Designing a minibinder against an Emticicia DUF4468 protein

The target was a DUF4468 domain-containing protein from an unclassified Emticicia, possibly just one domain of it. Its site combined a largely hydrophobic helical patch with a neighbouring loop, faced by a two-helix binder of 74 residues. Every structure and binding outcome here was computed, not measured.

Target sequence: MKKVLYLLLLSVFSSLTISAQDSSIPETSLFKVENDAVIWQKIYDLNVSAKEYLTFIKLKNCLEGIDTVQTTIIGKLKGFKPNTYGAARMSSPIYLFTAMIFADARIEIKENKYRVTLSNIKATDGLGIVDFETLYFKMLSKKTARPSFFKIDEPILNKNFDSFFEYKKITSDF

Starting binder: MTEDEAFEKGMKRTYELQAKFKAQFDAMIAKLRAAGKSEAEVAAGKAEFRKFYYPQMDKLWGESTQEWLESQKQ

Structure prediction before any mutation:
């Protein structure tokens, strides 16, 4: 069969003795690889109670299916279209203009800080869906991060995620 | 060509390709269901279609980017 022979010929000959470590990943990156999955994680300072943060995040209305277990909030980040903040349009990947981004969210609150973890991050336009691993890694490698991700994608994504999760005191400037 | 013109041209190509893929996607689902496939088999077909969808869109966008870059060398 042509398909069987074609699949056999597509076997990638790779050196399995070469380390998959990619030292080009910035230490300051908020994207991490955990069990071959890409997550986003950020620690914020918190100067108010966990209850006040919970009220804030509920009013922000960016999560679906909020469930609270002790001081941990879990939910699903509502699909949103990224704000690109004036990034160079022709230099940016297409998903930033055509897709909505979804994720699972976990917010762990402690006395003076909280940690937001986004997992199962996906981009979709309703027709196609791509896991962030496809966007994060070089196309033929699940072990080497794409360098432009940190220069172009991450700054935009960080600002979008901050806009949802960073606690802000409600003011009367409407 | 200006960046605005290049962006609009590239986005038009992108939306045209999306429409083509939507027709193919819908047809695939209808074919699987008409063949009596389970919902699990339909879900597997959707997942397979989705795996190659974004690389095709990304490739087309890369061509649009390259076109614009070439126009800037003049």
């Amino acid at each position: 069969m042509k398909k069987v022979l074609y699949l056999l010929l597509l076997s990638v000959f790779s050196s399995l003795t070469i380390s998959a470590q990619d030292s080009s990943i910035p230490e300051t990156s908020l994207f991490k690889v955990e069990n071959d999955a890409v997550i986003w994680q950020k620690i914020y300072d918190l100067n108010v109670s966990a209850k006040e943060y919970l009220t804030f995040i509920k009013l922000k209305n960016c999560l679906e299916g909020i469930d609270t277990v002790q001081t941990t909030i879990i939910g699903k980040l509502k699909g949103f279209k990224p704000n690109t903040y004036g990034a160079a349009r022709m230099s940016s990947p297409i998903y930033l203009f055509t897709a909505m981004i979804f994720a699972d969210a976990r917010i762990e609150i402690k006395e003076n800080k909280y940690r937001v973890t986004l997992s199962n991050i996906k981009a979709t336009d309703g027709l196609g869906i791509v896991d962030f691993e496809t966007l994060y890694f070089k196309m033929l490698s699940k072990k080497t991060a794409r360098p432009s991700f940190f220069k172009i994608d991450e700054p935009i994504l960080n600002k979008n995620f901050d806009s949802f999760f960073e606690y802000k005191k409600i003011t009367s400037d409407f | 060509m200006t960046e605005d013109e290049a962006f609009e041209k590239g986005m038009k190509r992108t939306y045209e390709l999306q429409a083509k893929f939507k027709a193919q996607f819908d047809a695939m689902i209808a074919k699987l269901r008409a063949a009596g496939k389970s919902e699990a088999e339909v879900a597997a077909g959707k997942a397979e279609f989705r795996k190659f969808y974004y690389p095709q869109m990304d490739k087309l966008w890369g061509e649009s980017t390259q076109e614009w870059l070439e126009s800037q060398k003049q």

In the starting model, the binder's Glu3, Ala6, Phe7, Trp61 and Trp68 surrounded target Met90, while its Lys22, Phe25 and Tyr53 met Leu127 in the target loop. Each candidate was made from the best design so far, the template, and compared with it.

The first candidate, Arg50→Met/Tyr54→Ile, had much lower predicted affinity and no reliable pose. Arg50 had rested against target Gly128 and Ile129, and Tyr54 against target Val130 and Leu135. Losing either the charge or the broad ring may have been responsible.

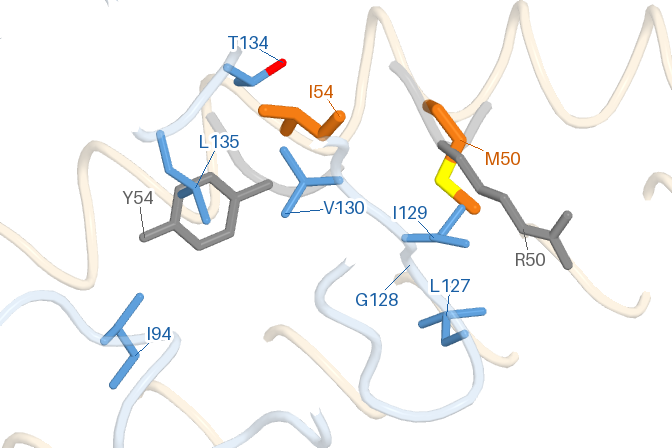
Arg50→Met/Tyr54→Ile near target Gly128, Ile129, Val130 and Leu135, with old side chains gray, new ones orange and target residues blue. Each close-up shows one of several predicted models, with close polar atoms joined by dashes; the text goes by what most predictions agree on, which may be fewer bonds.

With Met11→Leu/Tyr53→Asn, predicted binding was sharply reduced, and the binder could not be placed with confidence. Met11 had touched target Phe97, while Tyr53 had hydrogen-bonded to target Asp125 and covered Leu127 and Gly128. Asparagine can hydrogen-bond but probably lacked the reach and surface of the ring.

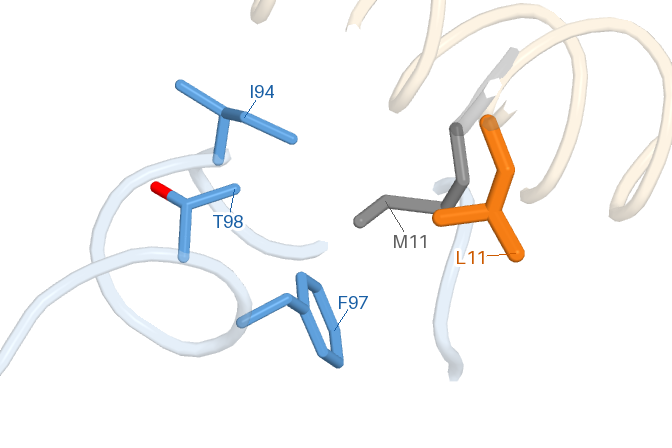
Met11→Leu beside target Ile94, Phe97 and Thr98.

Tyr53→Glu/Thr65→Asp was predicted to be strongly deleterious, again without a dependable pose. Glutamate would put a negative charge near target Asp125, and aspartate another where Thr65 had hydrogen-bonded to the backbone of target Met90. Either could have been costly.

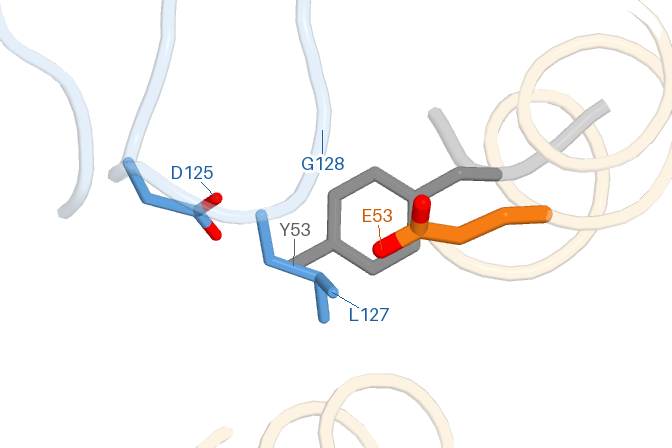
Tyr53→Glu beside target Asp125, Leu127 and Gly128.

Predicted affinity decreased steeply for Lys22→Met/Trp61→Phe, whose placement was uncertain. Lys22 had lain along target Leu127. Trp61 had contacted target Met90, Ile94 and Phe97 and hydrogen-bonded to the Ser92 backbone, a bond that phenylalanine, lacking the indole NH, cannot make with its side chain.

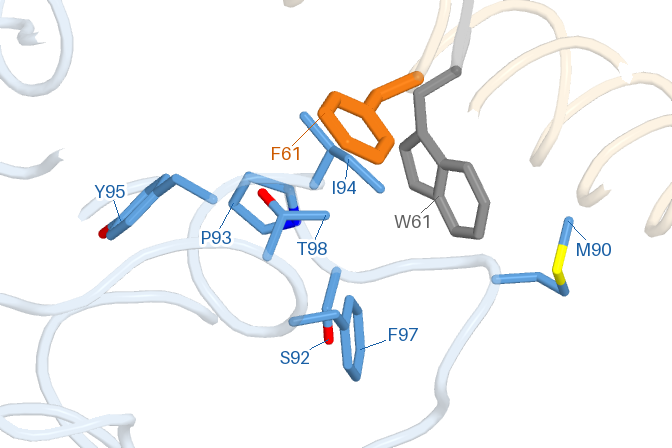
Trp61→Phe among target Met90, Ser92, Ile94 and Phe97.

Ala6→Val/Lys22→Leu was predicted to be highly damaging and gave no trustworthy complex. Valine may have crowded target Met90, against which Ala6 had sat. Leucine would seem a natural partner for target Leu127, but it gave up lysine's length and amino group.

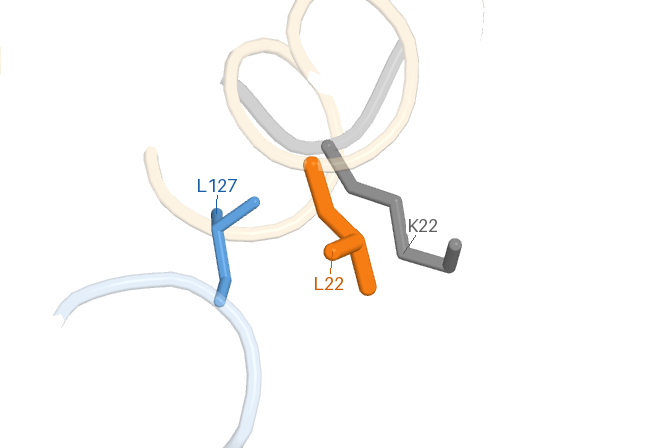
Lys22→Leu beside target Leu127.

For Glu3→Gln/Tyr54→Phe, predicted affinity was far lower, with no convincing pose. Glu3 had hydrogen-bonded to the backbone of target Arg89 and Met90, which may suit a carboxylate better than an amide. Phenylalanine kept the ring that had met target Val130 and Leu135, losing only the hydroxyl. The starting design remained the template.

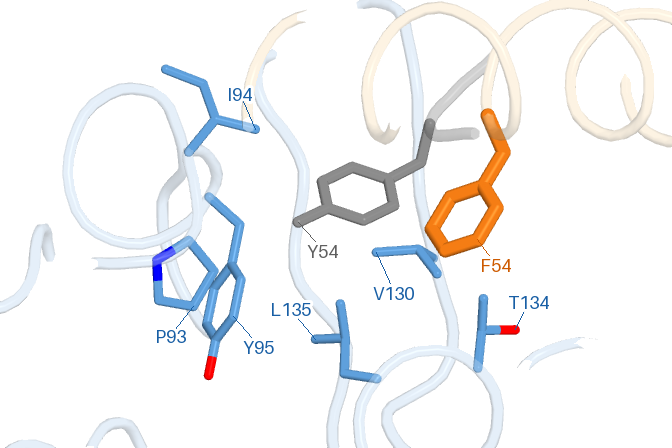
Tyr54→Phe near target Val130, Thr134 and Leu135.

Tyr53→His/Thr65→Tyr greatly improved predicted binding and became the template. His53 hydrogen-bonded to the backbone of target Asp125 and stayed against Leu127. Tyr65 traded threonine's hydrogen bond for contact with target Met90 and Ser91. Elsewhere, binder Arg50 left target Gly128 and Ile129 for a salt bridge with Asp125, binder Lys22 bonded to the target's Leu127 backbone, and binder Tyr15 reached target Thr98, although Gln18 lost its bond to Asp125. The gain may have reflected this wider resettling.

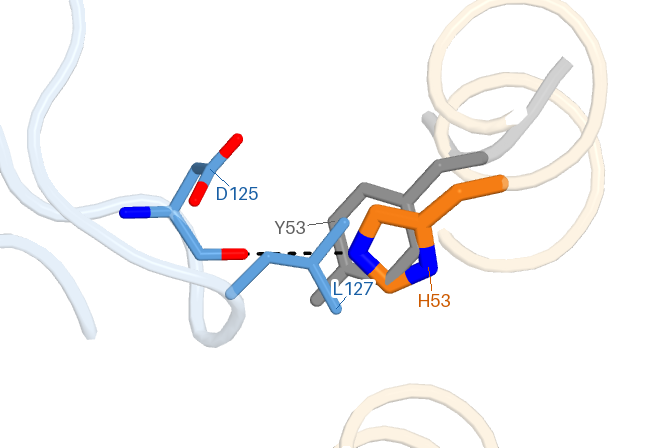
Tyr53→His beside target Asp125 and Leu127.

Phe7→Asp/Gln18→Tyr was predicted to be severely deleterious. The binder adopted a different pose, with Asp7 near target Lys138, Met139 and Leu140. Tyr18 engaged target Asp125, Leu127 and Gly128, where Gln18 had only grazed the surface. These new contacts apparently could not replace the old arrangement, in which Phe7 lay against target Arg89, Met90 and Phe97.

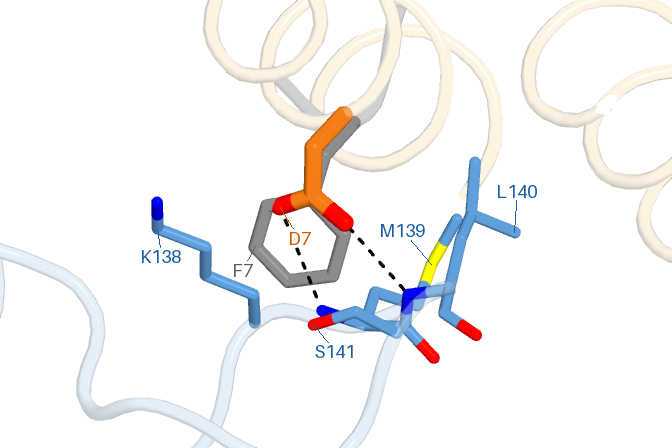
Phe7→Asp near target Lys138, Met139 and Leu140.

With Thr14→Phe/His53→Tyr, predicted affinity increased, and both edits were carried forward. Phe14 kept threonine's contact with target Ile94 and extended to Thr98. Binder Met11 also moved onto Thr98, while it and Trp61 lost touch with target Phe97. The restored Tyr53 made the same contacts as histidine, so the larger hydrophobic surface at position 14 was a plausible, though unisolated, cause.

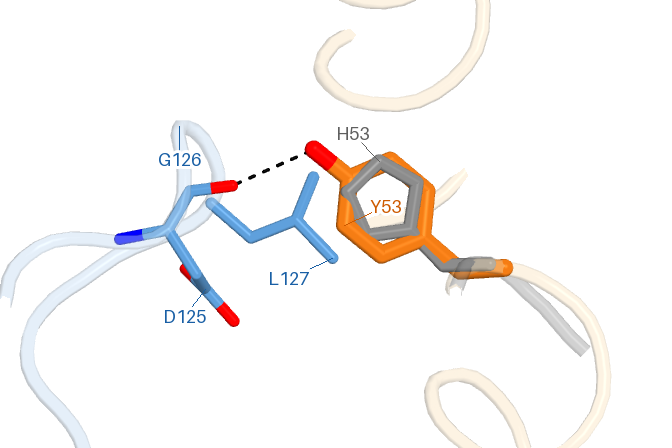
His53→Tyr beside target Asp125, Gly126 and Leu127.

Ala6→Ser/Phe49→Leu greatly reduced predicted binding. Ala6 had touched target Met90 and Phe49 target Leu127, but neither replacement held a lasting contact. The pose shifted, and binder Lys22 lost its backbone hydrogen bond. Weakening both ends of the site together may have unseated the binder.

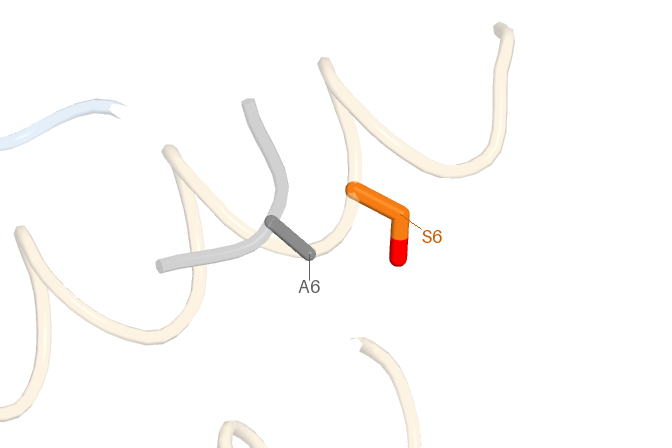
Ala6→Ser, with no target residue near enough to be drawn.

Predicted affinity was lower for Phe14→Leu/Tyr53→Thr. Leu14 still met target Ile94 but no longer Thr98. Thr53 lost the bond to the backbone of target Asp125 and only brushed Leu127. Both smaller side chains seemed to fall short of surfaces the rings had covered.

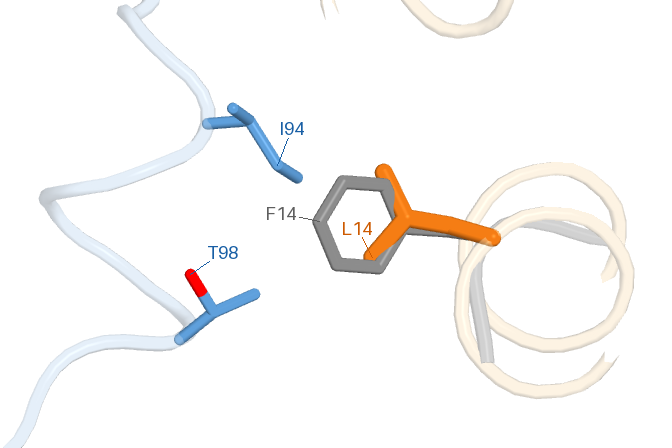
Phe14→Leu beside target Ile94 and Thr98.

Gln24→Leu/Phe49→Ile was predicted to be roughly neutral and was not kept. Position 24 had no persistent target contact either way, and Ile49 merely skimmed target Leu127. Binder Met57 picked up target Ile94, while Tyr15 lost Thr98 and Arg50 lost Leu127. The ring at position 49 thus appeared dispensable here.

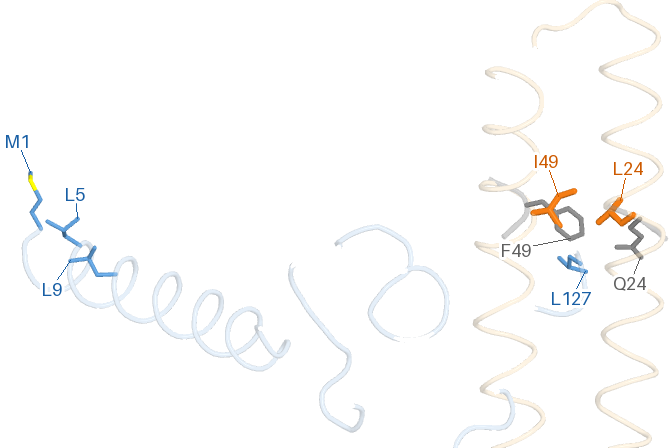
Phe49→Ile/Gln24→Leu with target Met1, Leu5, Leu9 and Leu127.

Phe7→His/Lys51→Met left predicted binding essentially unchanged, so the template stood. His7 gave up target Met90 but stayed against Arg89 and Phe97 and added a hydrogen bond to the Arg89 backbone. Met51 lost lysine's contact with target Leu16. Unlike aspartate, histidine kept a flat ring, which may explain why it could stand in for phenylalanine.

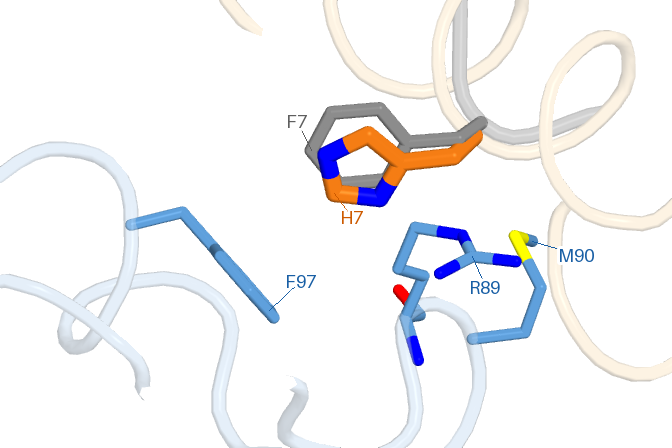
Phe7→His beside target Arg89, Met90 and Phe97.

Met57→Thr/Tyr65→Ile was predicted to be very damaging. Ile65 scarcely reached target Met90 and lost Ser91. The pose slid, and binder Lys22 lost its bond to the target's Leu127 backbone, although Arg50 gained one. Neither residue at position 57 contacted the target consistently, but threonine, a poorer helix former, might have acted through the binder's fold.

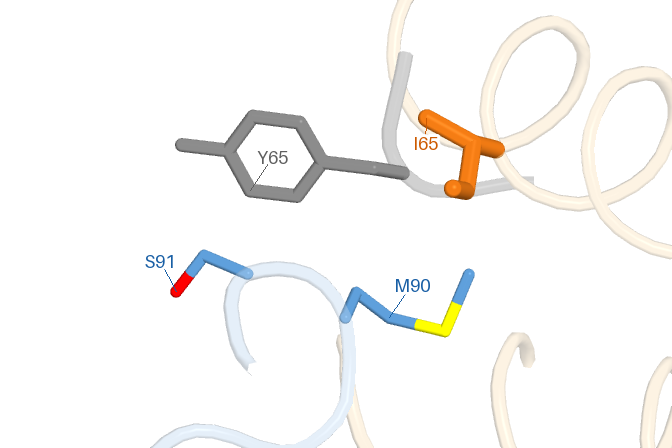
Tyr65→Ile beside target Met90 and Ser91.

Phe21→Ile/Tyr65→Thr was predicted to be tolerated, with no clear gain, and was not adopted. Position 21 remained only lightly in touch with target Leu127. Thr65 recovered its hydrogen bond to the backbone of target Met90, an option isoleucine lacked. Binder Asp58 gained a salt bridge with target Lys138, while Tyr54 lost Met139. Tyrosine was therefore not essential at position 65 in this setting, and the contacts did not fully explain the earlier large gain.

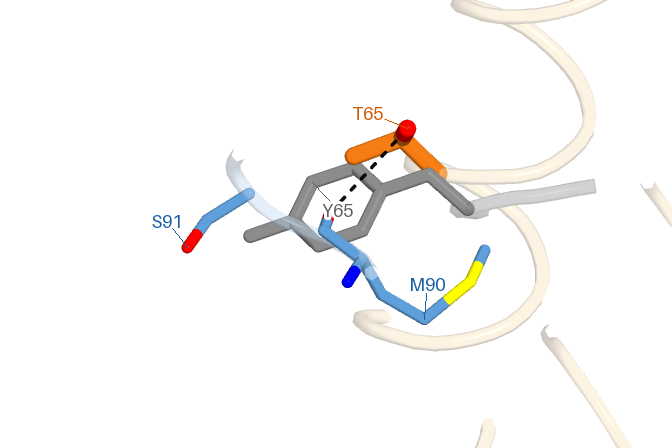
Tyr65→Thr beside target Met90 and Ser91.

The best design overall came from the Thr14→Phe/His53→Tyr candidate and differed from the start only by Thr14→Phe/Thr65→Tyr. Its predicted affinity was far higher, and its interface was modelled with confidence.

Final binder: MTEDEAFEKGMKRFYELQAKFKAQFDAMIAKLRAAGKSEAEVAAGKAEFRKFYYPQMDKLWGESYQEWLESQKQ

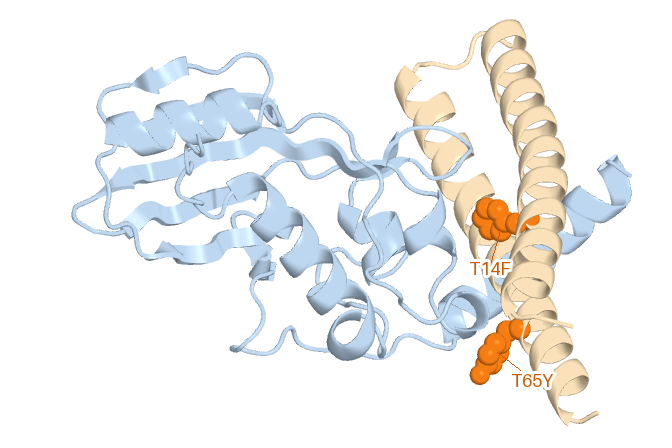
The final complex, with the target pale blue, the binder pale orange and side chains changed from the start as orange spheres.

At the helical patch, the predictions favored enclosing target Met90 with a small Ala6 and large Trp61 and Trp68, with acidic Glu3 and Asp4 engaging target Arg89. They favored phenylalanine or histidine at binder position 7, phenylalanine at 14 to span target Ile94 and Thr98, and tyrosine or threonine at 65. At the loop, they favored tyrosine or histidine at 53 and Lys22, combining contact with target Leu127 and backbone hydrogen bonds, while Arg50 and Tyr54 engaged target Asp125. Binder positions 21, 24, 49 and 51 accepted some change.

The predictions argued against acids at binder positions 7, 53 and 65, isoleucine at 65, smaller non-aromatic residues at 53, hydrophobic replacements for Lys22 or Arg50, and changes to Glu3, Ala6, Tyr54 or Trp61. Because every candidate carried paired edits, each of these preferences remained an inference.